Biochemist: The target is an H-NS histone family protein from Rhizobium: MAVLEDKKKVEVTDIEKLRPELMNLSVNEIDRKIAELLMAKEKIAAVEAEKQREKDLLLAQSAFDKMMDAIQELNGLSRLPDRIRNVLVDEHGSFQPGRYLKKPRS

The starting binder is: GDDDDDDDDDDRKLRRLIKIFERMFKILIEILLDFIEDADDDDDDDIEIVKRIIERLIDLARKMRKKFAHLPGFDPDLIDRYIRKLEQLRALLD

All structures and binding outcomes here are predicted rather than measured.

What happens to binding in the first trial, with the binder replacements D46L and K63G?

Structural biologist: It likely goes down, so the starting design remains our reference, the best so far. In the binder's second helix, Asp46 touches target Leu77 and hydrogen-bonds to Ser78, while Lys63 sits near the target's like-charged Lys66. The variant cannot be placed reliably on the target, and neither replacement can be singled out.

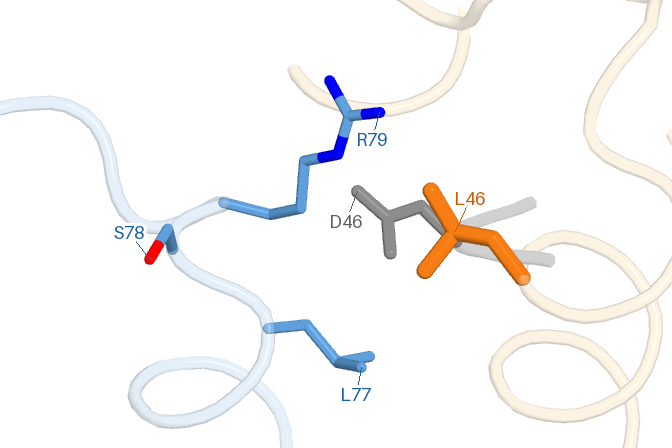
D46L is shown with the old side chain in gray, the new in orange, and target Leu77, Ser78 and Arg79 in blue. These views use one predicted model apiece and draw its polar contacts as dashes; the text follows the consensus of the predictions, so the two can differ.

Biochemist: After I27M and F68N, does the binder bind more or less avidly?

Structural biologist: Less avidly, the prediction suggests. Ile27 in the first helix rests against target Tyr100, and Phe68 in the second covers target Asp56, Leu59 and Ala60. Disturbed nonpolar packing may be the cost, but there is no dependable model of the new contacts.

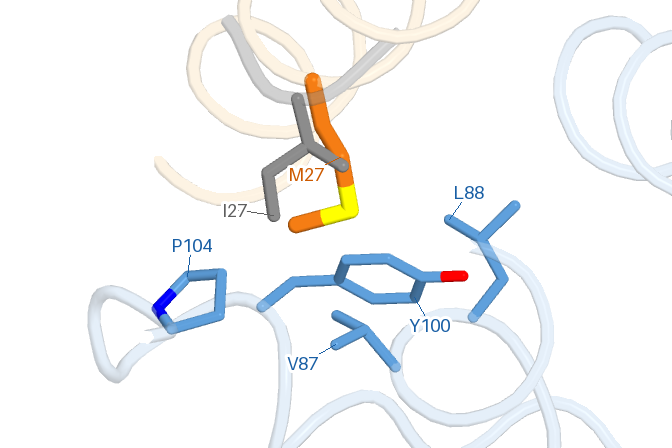
I27M is shown with target Val87, Leu88, Tyr100 and Pro104.

Biochemist: Does D46A reduce affinity?

Structural biologist: No, predicted affinity rises greatly, and this becomes the reference. Ala46 gives up the hydrogen bond to target Ser78 and only grazes Leu77. Contacts shift elsewhere: binder Met24, Ile27 and Asp34 gain target Met68, Leu101 and Pro81, respectively, while losses include binder Asp40's salt bridge to Arg79. Perhaps a small, helix-favoring residue lets the binder settle differently.

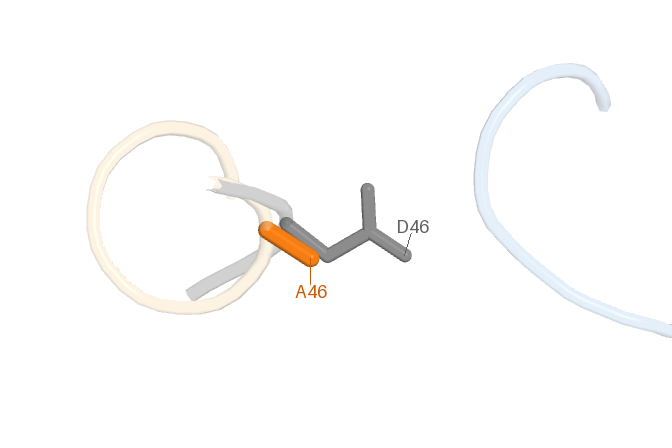
D46A is shown with the old binder laid onto the new pose.

Biochemist: Would the E30Q variant outcompete the reference?

Structural biologist: Plausibly not; they are predicted to be evenly matched, so Glu30 stays. This first-helix residue lies against target Ile84. Glutamine, similar in size but uncharged, keeps that contact and adds Arg83 without evident benefit.

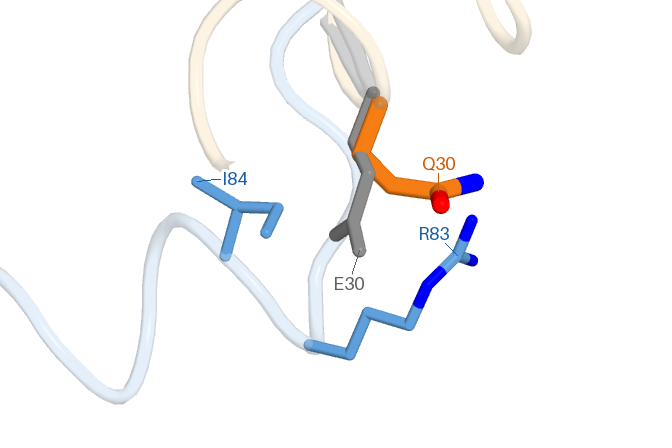
E30Q is shown with target Arg83 and Ile84.

Biochemist: True or false: the variant with K13R and M24L binds less tightly than the reference.

Structural biologist: True, as modelled. In the first helix, Lys13 touches target Leu57 and Pro104 and hydrogen-bonds to the Arg105 backbone, whereas arginine only brushes Leu57. Leu24 meets target Phe64, Met67, Met68 and Leu101 just as methionine does, though its branched shape may fit differently. Either replacement could be responsible.

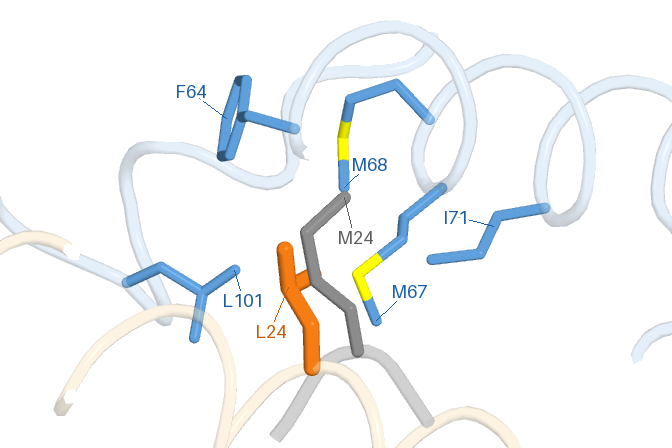
M24L is shown with target Phe64, Met67, Met68, Ile71 and Leu101.

Biochemist: What happens to binding with L17V and F21N?

Structural biologist: It is predicted to go up, and both first-helix replacements enter the reference. Val17 keeps target Ala60 and Pro104 but trades Phe64 for Leu57. Phe21 lies across target Ala60, Ala63, Phe64 and Met67; Asn21 retains Met67 and hydrogen-bonds to the Ala60 backbone. That bond may let a polar group suit this greasy surface, though neither change is tested alone.

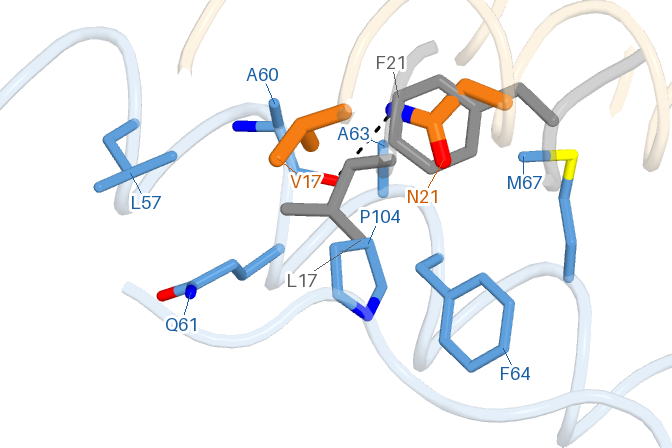
L17V and F21N are shown with target residues including Leu57, Ala60, Phe64 and Met67.

Biochemist: After E30K and L60I, is binding more or less avid?

Structural biologist: Less avid, by prediction. Binder Glu30 now forms a salt bridge with target Arg83, and lysine puts a positive charge there instead. Ile60, in the second helix, keeps leucine's contacts with target Ala63 and Lys66. Repulsion is a plausible cause, but contacts also move elsewhere.

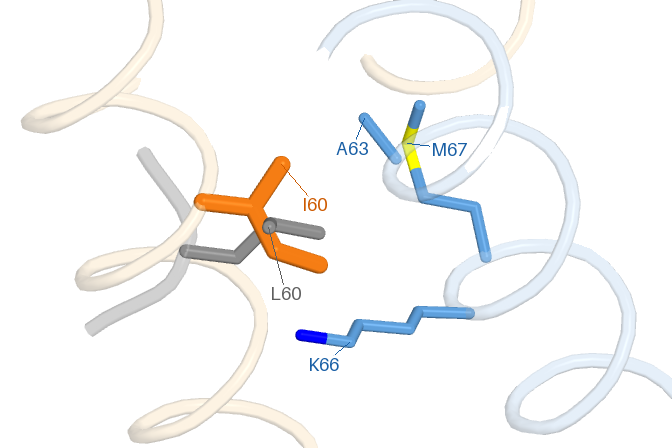
L60I is shown with target Ala63, Lys66 and Met67.

Biochemist: Does F68L reduce affinity?

Structural biologist: No, computed affinity seems steady, and the reference stands. Leucine keeps target Asp56 and Leu59 but loses Ala60, while binder Leu71 reaches Asp56. The aromatic ring appears dispensable.

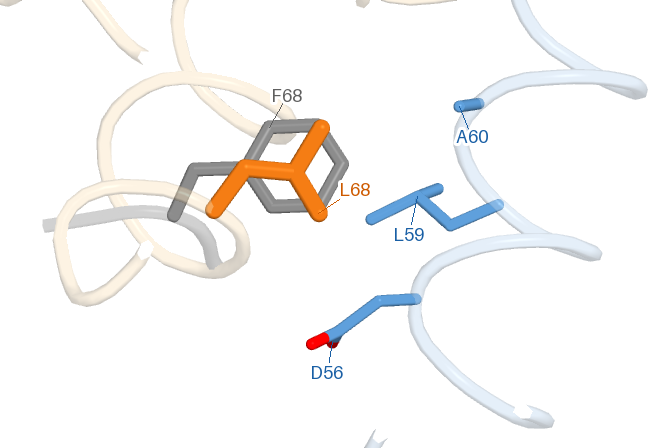
F68L is shown with target Asp56, Leu59 and Ala60.

Biochemist: Would K13R alone outcompete the reference?

Structural biologist: Probably not; the predictions are about level. Lys13 now only skims target Leu57 and Ser106, and arginine skims Leu57. This hints that M24L caused the earlier paired loss, although Lys13 had more contacts to lose in that design.

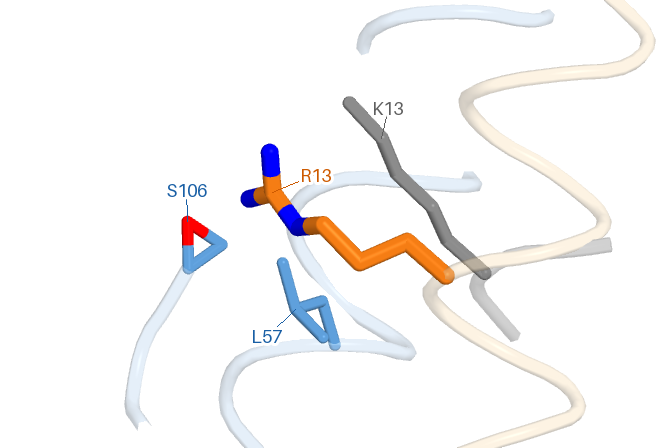
K13R is shown with target Leu57 and Ser106.

Biochemist: True or false: K13Q with D34N loosens binding.

Structural biologist: False; predicted binding is roughly equal, and neither is adopted. Gln13 gains a hydrogen bond to the target's Arg105 backbone. Asn34, in the first helix, stays against target Pro81 but loses aspartate's salt bridge to Arg83. These effects may cancel, or both may be small.

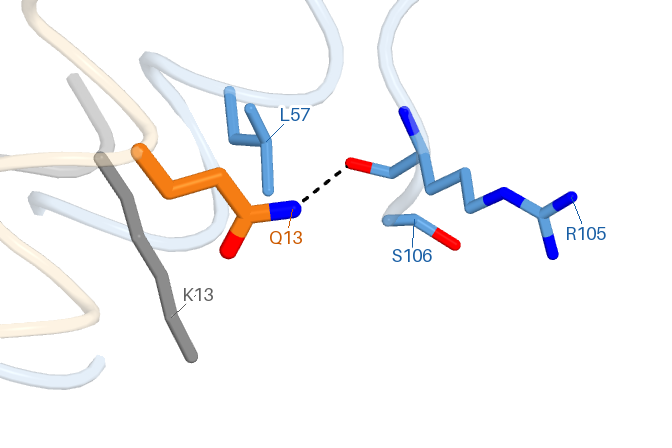
K13Q is shown with target Leu57, Arg105 and Ser106.

Biochemist: What happens to binding with I27Y, D42Y, R56N and L57Y?

Structural biologist: It is expected to fall sharply. Salt bridges disappear between the binder's loop residue Asp42 and target Arg79, and between second-helix Arg56 and target Glu73. Tyr42 still touches Arg79, but Asn56 has no lasting partner. Tyr27 swaps a faint contact with target Leu101 for one with Ile84. Tyr57 leans more fully on target Ala70, while binder Leu28 loses Ala70 and Ile71. Lost charge pairing and crowding could both contribute.

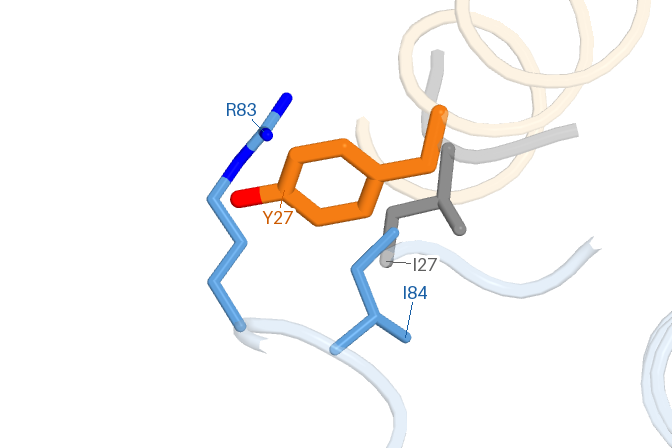
I27Y is shown with target Arg83 and Ile84, the old binder laid onto the new pose.

Biochemist: After F68I, does it bind more or less avidly?

Structural biologist: Apparently neither; modelled binding looks unchanged, so Phe68 stays. Isoleucine holds none of the ring's contacts with target Asp56, Leu59 and Ala60, which suggests that this position contributes little.

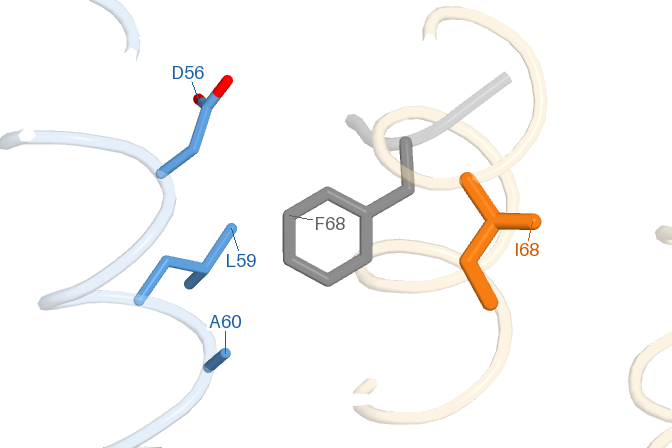
F68I is shown with target Asp56, Leu59 and Ala60.

Biochemist: Do E30R and I53F reduce affinity?

Structural biologist: Yes, predicted affinity drops steeply. Arg30 removes the acidic partner of target Arg83, and Phe53 puts a bulky ring where the second helix's isoleucine fits against target Glu73 and Leu74. Repulsion and crowding are only inferences, since no trustworthy bound arrangement emerges.

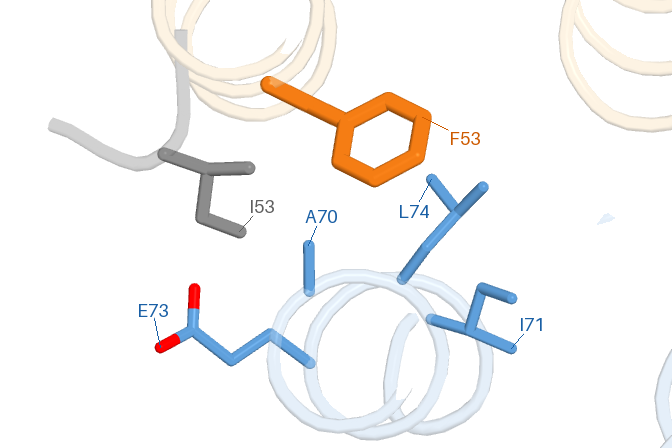
I53F is shown with target Ala70, Ile71, Glu73 and Leu74.

Biochemist: Would a variant with K19E, M24A, I27L and D34N outcompete the reference?

Structural biologist: Yes, it is predicted to, and all four are carried forward. Ala24 keeps target Phe64 and Met67 but relinquishes Met68, Ile71 and Leu101. Where Ile27 hardly reaches Leu101, Leu27 nestles against target Ile84, Leu88 and Leu101. Asn34 keeps Pro81 without the Arg83 salt bridge, and neither residue at binder position 19 engages the target steadily. Shrinking residue 24 may let its neighbors pack better, as binder Ile20 also gains Leu101, but the credit cannot be divided.

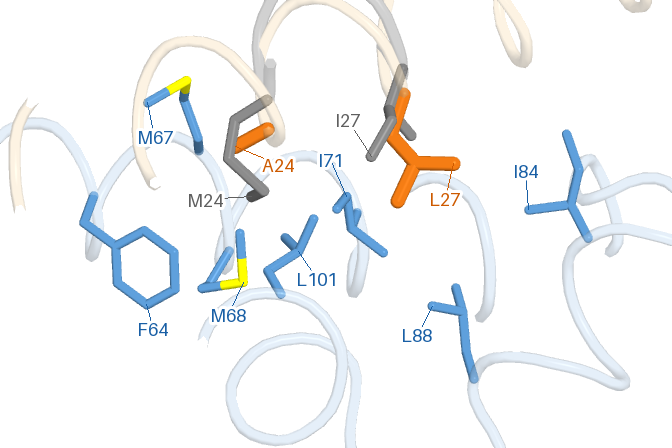
M24A and I27L are shown with target residues including Phe64, Met67, Ile84, Leu88 and Leu101.

Biochemist: True or false: F25I, L27V, L28D and M64K together make binding less tight.

Structural biologist: True, far less tight in the prediction. All four alter nonpolar contacts: binder Phe25 with Met67, Leu27 with the patch just described, Leu28 with Met67, Ala70 and Ile71, and Met64 with Ala63. Burying charges at 28 and 64 would probably be costly, though the variant's placement is too uncertain to show it.

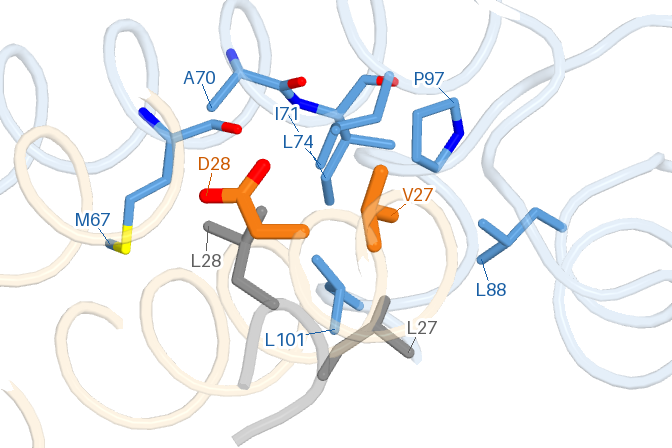
L27V and L28D, laid onto the earlier design's pose, are shown with target residues including Met67, Ile71, Leu88 and Leu101.

Biochemist: What happens to binding with N34D?

Structural biologist: It is predicted to stay put, so Asn34 remains. Aspartate keeps target Pro81 and restores the Arg83 salt bridge, while binder Leu27 loses Ile84. D34N therefore probably did little for the earlier gain.

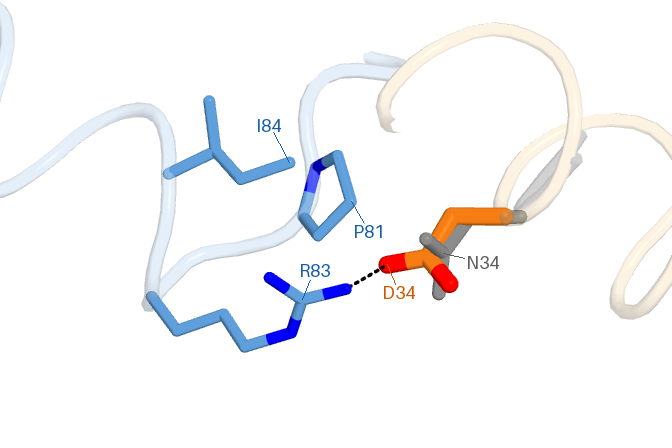
N34D is shown with target Pro81, Arg83 and Ile84.

Biochemist: Which design is best overall?

Structural biologist: The one carrying L17V, K19E, F21N, M24A, I27L, D34N and D46A. It has a confidently modelled interface and is predicted to bind far better than the start: GDDDDDDDDDDRKLRRVIEINERAFKLLIEILLNFIEDADDDDDDAIEIVKRIIERLIDLARKMRKKFAHLPGFDPDLIDRYIRKLEQLRALLD

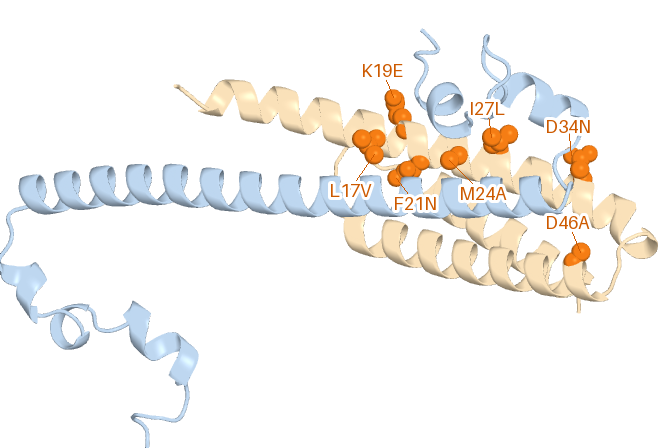
The final complex has the target in pale blue, the binder in pale orange, and side chains that differ from the start as orange spheres.

Biochemist: What does this target want from a binder?

Structural biologist: The predictions favor a mostly nonpolar first-helix face of modest bulk. Binder Val17, Ile20, Ala24, Phe25, Leu27, Leu28 and Ile31 cover the target's surface from Leu57 to Leu74, plus Ile84, Leu88 and Leu101, while Asn21 bonds to the Ala60 backbone. On the second helix, alanine at 46 is the only gain traced to a single replacement, and aliphatic Ile53 and Leu60 extend the packing.

Around that core, the favored design pairs binder Glu30 and Asp42 with target Arg83 and Arg79, and binder Arg56 with Glu73, although neutral glutamine at 30 is tolerated in an earlier reference. Binder positions 13, 34 and 68 look permissive. Judging from combined replacements, the predictions disfavor positive charge at 30, charges at 28 and 64, and large aromatic rings at 27, 53 and 57.